# Fitting a helical minibinder to a charged, loop-rich site on a TNase-like protein

How does a small helical protein grip a surface made largely of loops and crowded with both acids and bases? The site on this TNase-like domain-containing protein mixes such charges with a few aromatic and aliphatic side chains. Any group a binder brings must compete with water, and a charge that suits one neighbor may repel the next.

The target sequence: MYEYRATILRVVDGDTVDVDIDLGFGIWQRSERVRIMGIDTPESRTSDEEEKVFGKAAKKRLTELLQEHTILMTEVNKAGEDMKGKFGRILGDFKTDNGTKVTEVLINEGHAVAYFGGAKEDVQKQHMINRERLIAEGIVKL

The starting binder, an 86-residue minibinder: QEYYDYFDDDDGREGYADRLDEMEDLIRFLEREGSNSPLLQRLRRIRQQVDSARDARELDRALRAYYDFLDEFFYRYYYQQRLQQQ

The predicted pose of the binder on its target:
């Protein structure tokens, strides 16, 4: 596991972020797309109007969490460079200066569901539960 | 045109054409690795769904299938290999 300072270029949705990565010594790896590992979030760019509302809420929350100083945590290794070259994506997570992982916050607040690949039937059921929570808490209004 | 607005509402720079280019690049990559793998066949079917989409709903379904394919590919190939090595 490696940690890098990252400059957030844009938050694409609740689980995808574009960054510049500070490799140290004035060397930067620019315009990299990061897929946040271990979570699934509702799609913010969809024709499903209800899902889009929740996807935009997750995206907004991730944007808030990634303000200022953000540390990218990734497993950059020999296979990692090959994987990035194939699809232009880095698999990782982010933490704030106090060490709080954004994946933990998004899951705990009901914006994300834990996901490590495979079928999404149970993930989708948890998203439906999370939707009712977010409405009840006043975070999302339909 | 309305469908593109849904995909571009945040930073306005993720275009439909860019996603098609990415998918075509990945198809060409898998073709160079050789022959009719199940992954290549699945991706070609998704590409066909994109080509045959007639409205925003059909296009959204095809693009969601593409992103689910990417997630499954990355997690299956990368993450499962690491878990099995532990």
């Amino acid at each position: 596991m490696y940690e890098y300072r990252a400059t957030i270029l844009r938050v694409v949705d609740g689980d995808t972020v574009d960054v510049d990565i500070d490799l140290g010594f004035g060397i930067w790896q620019r315009s990299e797309r990061v897929r946040i590992m271990g979570i699934d979030t509702p799609e913010s760019r969809t024709s499903d109007e209800e899902e889009k509302v929740f996807g935009k809420a997750a995206k907004k929350r991730l944007t808030e969490l990634l303000q200022e100083h953000t540390i990218l945590m990734t497993e950059v290794n020999k296979a990692g460079e090959d994987m990035k070259g194939k699809f232009g994506r880095i698999l990782g997570d982010f933490k704030t200066d106090n060490g709080t992982k954004v994946t933990e916050v998004l899951i705990n607040e009901g914006h994300a569901v834990a996901y490590f690949g495979g079928a999404k039937e149970d993930v989708q059921k948890q998203h439906m539960i999370n939707r009712e929570r977010l409405i009840a808490e006043g975070i999302v209004k339909l | 045109q309305e469908y593109y607005d849904y995909f571009d509402d945040d930073d306005g720079r993720e275009g439909y054409a860019d996603r098609l280019d990415e998918m075509e690049d990945l198809i060409r990559f898998l073709e160079r690795e050789g022959s009719n793998s199940p992954l290549l066949q699945r991706l070609r079917r998704i590409r066909q769904q994109v080509d045959s989409a007639r409205d925003a709903r059909e296009l959204d379904r095809a693009l969601r299938a593409y992103y689910d394919f990417l997630d499954e590919f990355f997690y299956r190939y990368y993450y499962q290999q690491r878990l099995q090595q532990q």

The binder meets the site mainly with helices 1 and 3. Each design below mutates the incumbent, the best design so far, and is compared with it. All structures and outcomes here come from computation, and none has been measured in an assay.

## L to I at position 26

The binder's L26, on helix 1, rests against the target's F87. Taken alone, the isoleucine variant may well bind as tightly as the incumbent, so the prediction leaves the starting design in place. I26 only grazes F87, but the pose shifts and the binder's F29 settles against that ring, perhaps making up the difference.

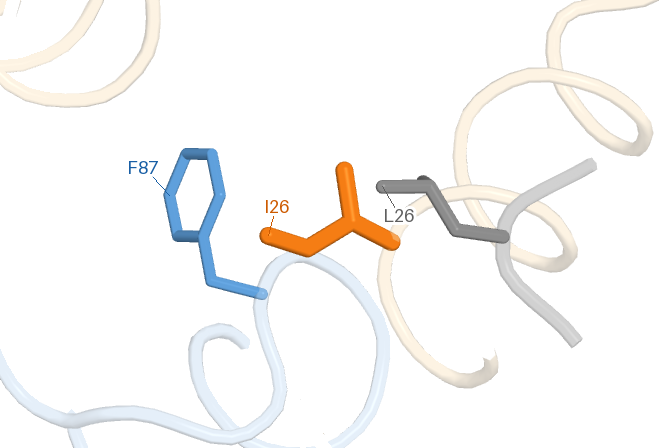
L to I at position 26 beside the target's F87, with the old side chain in gray, the new one in orange and target residues in blue. In every panel, a dashed line is a polar contact in that particular model; some don't hold up in repeat predictions, and the text doesn't count them.

## F to K at position 7

The binder's F7 lies in a loop and just brushes the target's R45. Lysine here is flagged as a possible no-op for predicted affinity, and is not kept. K7 finds no lasting partner in the shifted pose. The ring probably had little contact to lose.

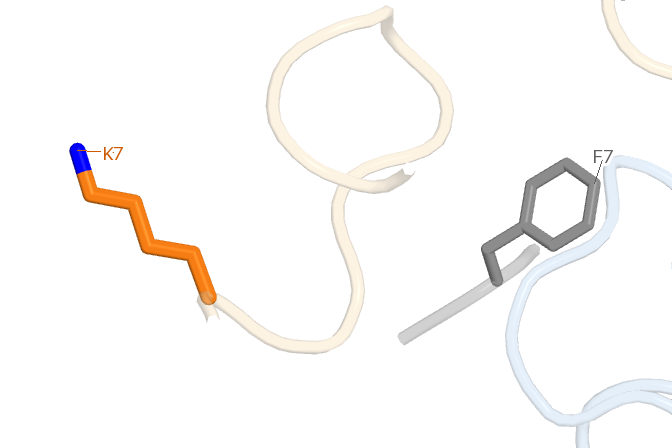
F to K at position 7, with the old binder laid onto the new pose and no target residue close enough to draw.

## R to L at position 64

On helix 3, the binder's R64 forms a salt bridge with the target's E51. Applied to this binder, leucine is predicted to be neutral for binding, and the incumbent stays. L64 hardly reaches the target's E43, while the binder's D18 picks up a salt bridge to the target's R33. The original ion pair seems replaceable.

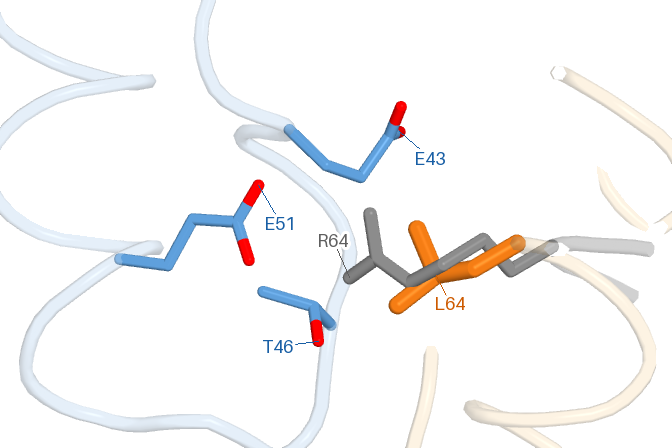
R to L at position 64, with the target's E43, T46 and E51.

## D to I at position 9 and D to Y at position 60

The binder's D9, on helix 1, pairs with the target's K56. Its D60, on helix 3, hydrogen bonds to the target's T46 and lies against S47. This variant is predicted to bind less tightly than the incumbent and is dropped. No reliable pose emerges, so there are no new contacts to read. A bulky tyrosine may fit poorly where a small acid met a hydroxyl, but either mutation could be responsible.

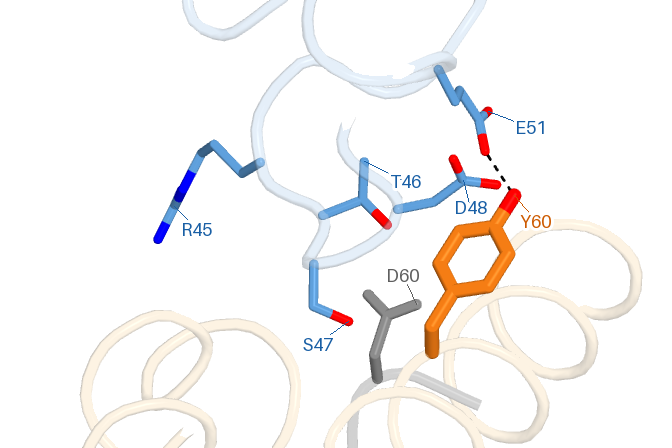
D to Y at position 60, with the target's R45, T46, S47, D48 and E51.

## F to Q at position 74 and Y to I at position 78

Both rings belong to binder helix 3: F74 contacts the target's F87 and R89, and Y78 its M83 and L91. The pair is flagged as leaving predicted affinity about the same, and is not adopted. In a shifted pose, Q74 lies against all of those target residues and hydrogen bonds to R89's side chain and backbone, while I78 keeps L91. The new polar contacts may offset the lost aromatic surface.

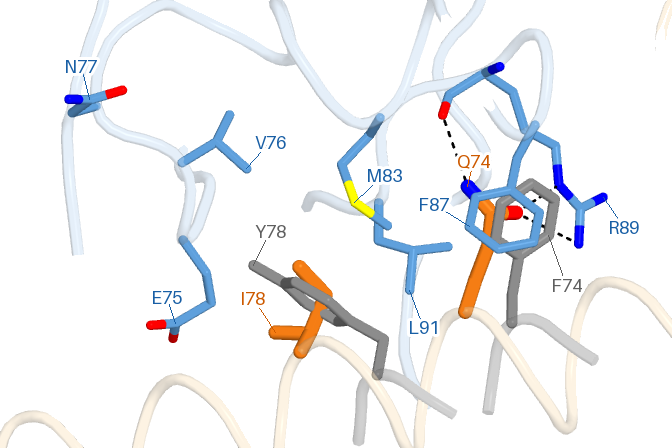
F to Q at position 74 and Y to I at position 78, with the target's E75, V76, N77, M83, F87, R89 and L91.

## F to N at position 74

Here only the binder's F74 changes, the ring that sits against the target's F87 and R89. Asparagine is predicted to be neutral for binding, so the starting design remains the incumbent. N74 touches just the target's L91, and the binder's F29 moves onto F87. Position 74 apparently does not need an aromatic ring.

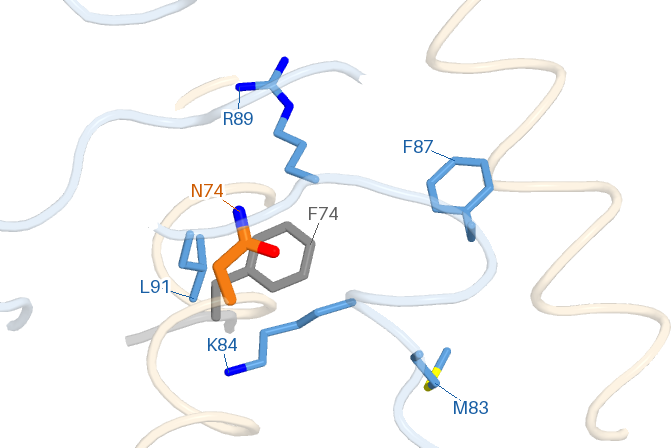
F to N at position 74, with the target's M83, K84, F87, R89 and L91.

## D to E at position 11 and R to L at position 64

The binder's D11, on helix 1, has no consistent target contact, while its R64 pairs with the target's E51. By prediction, this variant may well bind as tightly as the incumbent, which stays. The pose shifts, the longer E11 reaches the target's K59, and L64 has no stable partner. The binder's D68 also loses its bridge to the target's K120. These exchanges of ion pairs seem to cancel.

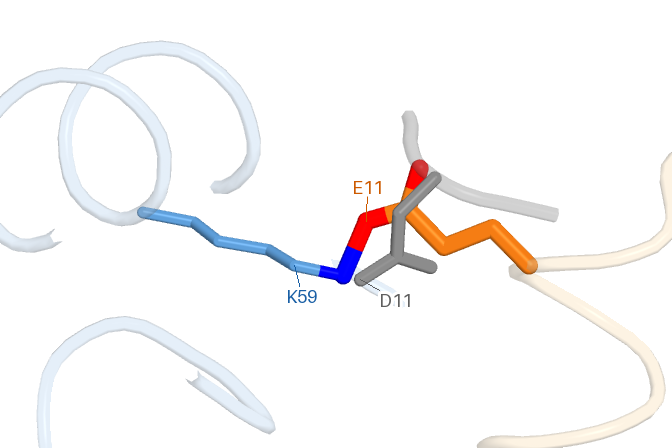
D to E at position 11 near the target's K59, with the old binder laid onto the new pose.

## R to N at position 64

A small amide now replaces the binder arginine that pairs with the target's E51. The flag is a possible no-op for modelled affinity, and the mutation is left behind. N64 makes no lasting contact, and the shifted binder forms other bridges, from D18 to the target's R33 and from R19 to its D13. With leucine also tolerated, the charge at position 64 looks optional.

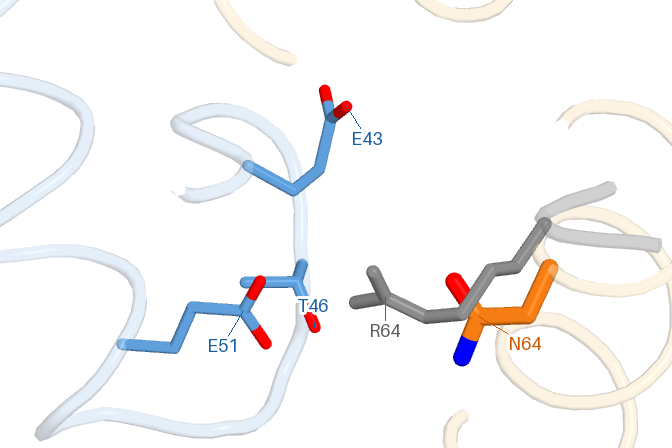
R to N at position 64, with the target's E43, T46 and E51.

## G to V at position 12

The binder's G12 sits in helix 1 without any regular target contact. Valine is predicted to be beneficial for binding, and this design becomes the incumbent. The pose shifts, V12 nestles against the target's R45 and T46, and the binder's Y75 gains a hydrogen bond to the backbone of the target's Y115. Valine probably supplies packing that glycine cannot, and may also stiffen the helix.

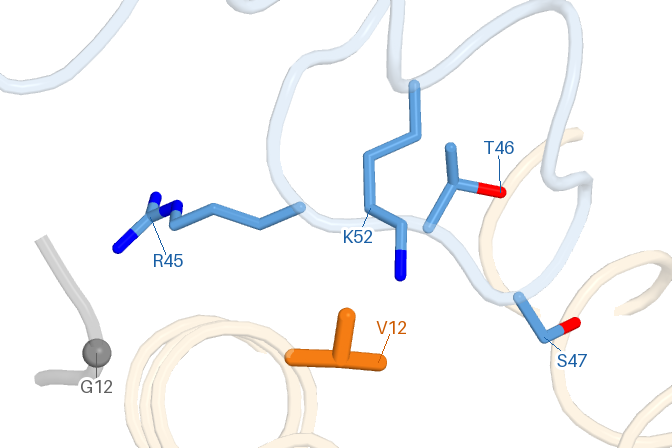
G to V at position 12 near the target's R45, T46, S47 and K52, with the old binder laid onto the new pose.

## D to L at position 60 and Y to V at position 75

The binder's D60 hydrogen bonds to the target's T46. Its Y75, further along helix 3, lies against the target's M37, Y115, F116 and G117 and hydrogen bonds to the backbone of G38 and Y115. The variant is expected to bind far less tightly than the incumbent and is discarded. It yields no trustworthy pose. Neither new side chain can hydrogen bond, and valine is much smaller than tyrosine, but the blame cannot be divided between them.

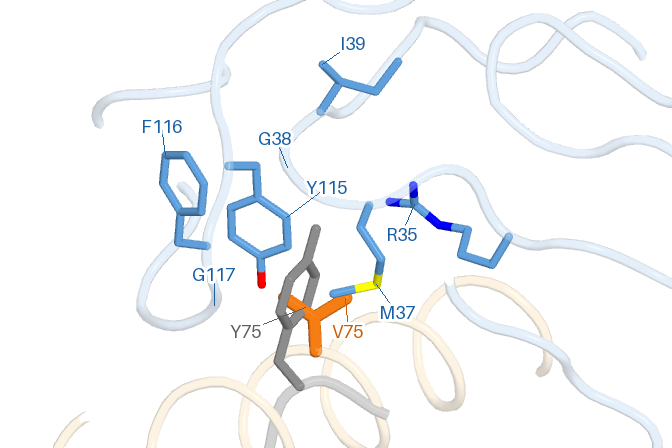
Y to V at position 75, with the target's R35, M37, G38, I39, Y115, F116 and G117.

## D to G at position 71 and F to M at position 73

On helix 3, the binder's D71 bridges the target's R35 and K120 and touches Y115, though it sits near the like-charged D40. The binder's F73 leans on the target's F87. The flag here is a predicted affinity loss, so the incumbent holds. M73 still contacts F87, whereas G71 makes no lasting contact. Losing the acid is the likelier cause, although neither mutation is tested alone.

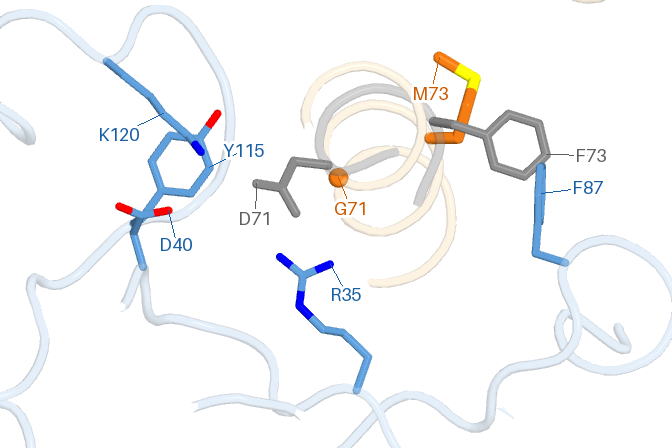
D to G at position 71 and F to M at position 73, with the target's R35, D40, F87, Y115 and K120.

## D to E at position 11

In the current incumbent, the binder's D11 skims the target's R45 and K56. Glutamate is predicted to be neutral for binding and is not carried forward. E11 lies against R45 and forms salt bridges with the target's K56 and K59, but the binder's D9 loses its own bridge to K56. One acid may simply be taking over from another.

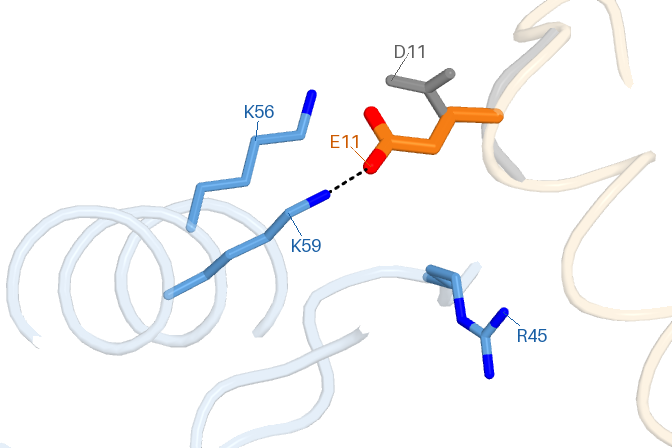
D to E at position 11, with the target's R45, K56 and K59.

## Y to F at position 66 and F to L at position 74

The binder's Y66, on helix 3, has no persistent target contact, while its F74 now touches the target's A79, F87, R89 and L91. This variant is predicted to bind more tightly and becomes the incumbent, with both mutations. F66 still has no regular partner. L74 fits against the target's R35, R89 and L91, and the binder's D25 comes to rest on the target's F87. Leucine may suit the arginines' aliphatic stems and L91, but an indirect effect of F66 cannot be excluded.

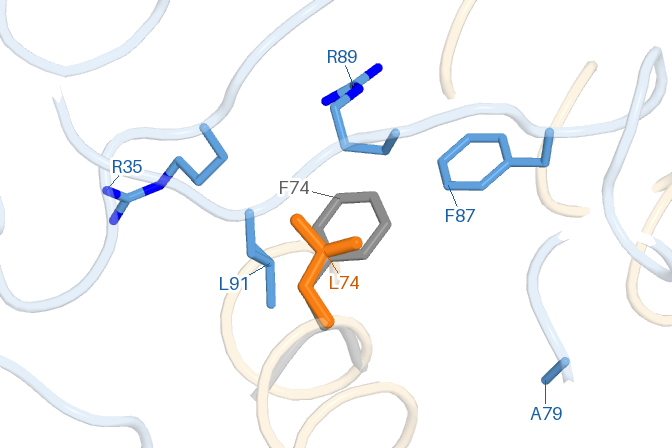
F to L at position 74, with the target's R35, A79, F87, R89 and L91.

## D to W at position 68 and D to Y at position 71

Both binder aspartates pair with the target's K120, and D71 also bridges to R35 and touches Y115. The flag is a large predicted affinity loss, and the incumbent is unchanged. No dependable pose is found. Bulky, uncharged rings probably crowd this basic patch and leave it without counterions. The D68 bridge has vanished before without a predicted cost, which casts suspicion on position 71, though tryptophan's size could matter too.

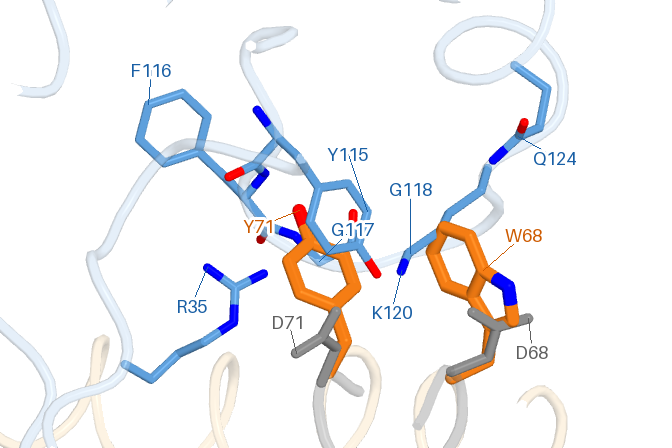
D to W at position 68 and D to Y at position 71, laid onto the earlier design's pose, with the target's R35, Y115, F116, G117, G118, K120 and Q124.

## Y to K at position 67

The binder's Y67, on helix 3, hydrogen bonds to the target's R45. Lysine is predicted to be strongly beneficial for binding, and this design takes over as incumbent. K67 forms a salt bridge with the target's D15, despite the like charges of R35 and K120 nearby. The binder's R19 also gains a bridge to the target's E43, and its Y16 a hydrogen bond to S47. A long, flexible cation probably suits the acids clustered here better than a phenol does.

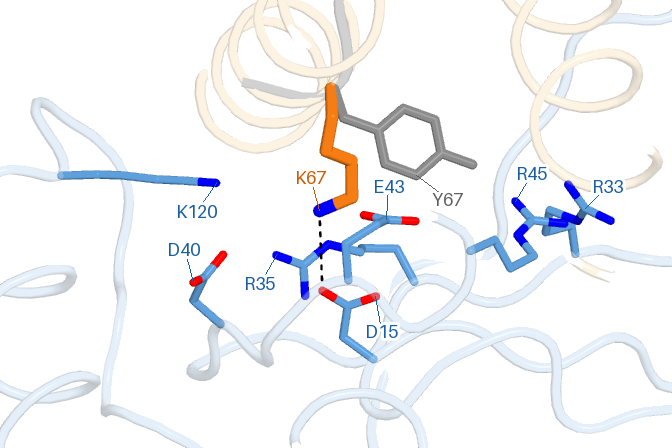
Y to K at position 67, with the target's D15, R33, R35, D40, E43, R45 and K120.

## F to E at position 29

The binder's F29, on helix 1, rests against the target's G80, D82 and F87. Taken alone, the glutamate variant is expected to bind less tightly than the incumbent and is not kept. E29 only brushes the target's G85 and K86. The binder's D18, E22 and D25 also lose packing, which new salt bridges elsewhere apparently fail to repay. An acid is probably a poor substitute for a ring beside F87 and the acidic D82.

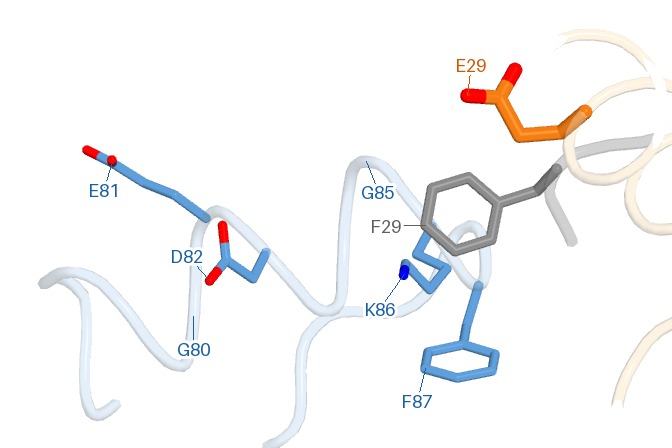
F to E at position 29, with the target's G80, E81, D82, G85, K86 and F87.

## The resulting design

The best design overall carries G to V at position 12, Y to F at position 66, Y to K at position 67 and F to L at position 74. It is predicted to bind far better than the start, with a confidently modelled interface.

Its sequence: QEYYDYFDDDDVREGYADRLDEMEDLIRFLEREGSNSPLLQRLRRIRQQVDSARDARELDRALRAFKDFLDEFLYRYYYQQRLQQQ

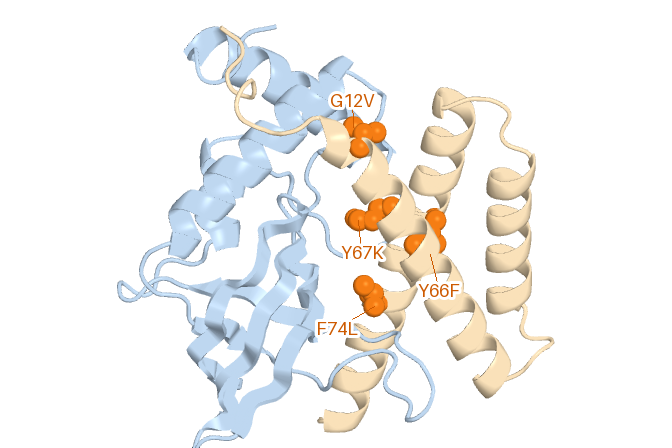
The whole final complex, with the target in pale blue, the binder in pale orange and the side chains that differ from the start as orange spheres.

## What this target wants from a binder

The predictions favor charges matched to their immediate neighbors on helix 3. The clearest case is lysine at binder position 67, reaching the target's D15. One helical turn away, they favor keeping the binder's D71 against the target's R35 and K120. The binder's D60, at the target's T46, and Y75, against the target's Y115 to G117, also look worth keeping, although the evidence for positions 60, 71 and 75 comes only from paired mutations.

For packing, the predictions favor valine at binder position 12 against the target's T46, and phenylalanine at position 29, which joins the binder's L26, L70 and F73 around the target's F87. Binder position 74 tolerates polar residues, but leucine there, together with F66, fares best.

Binder positions 7, 11 and 64 seem forgiving, and a new salt bridge does not by itself promise a predicted gain. The changes to avoid are an acid at position 29, large aromatics at positions 68 and 71 together, and combinations that strip the polar groups from positions 60 and 75.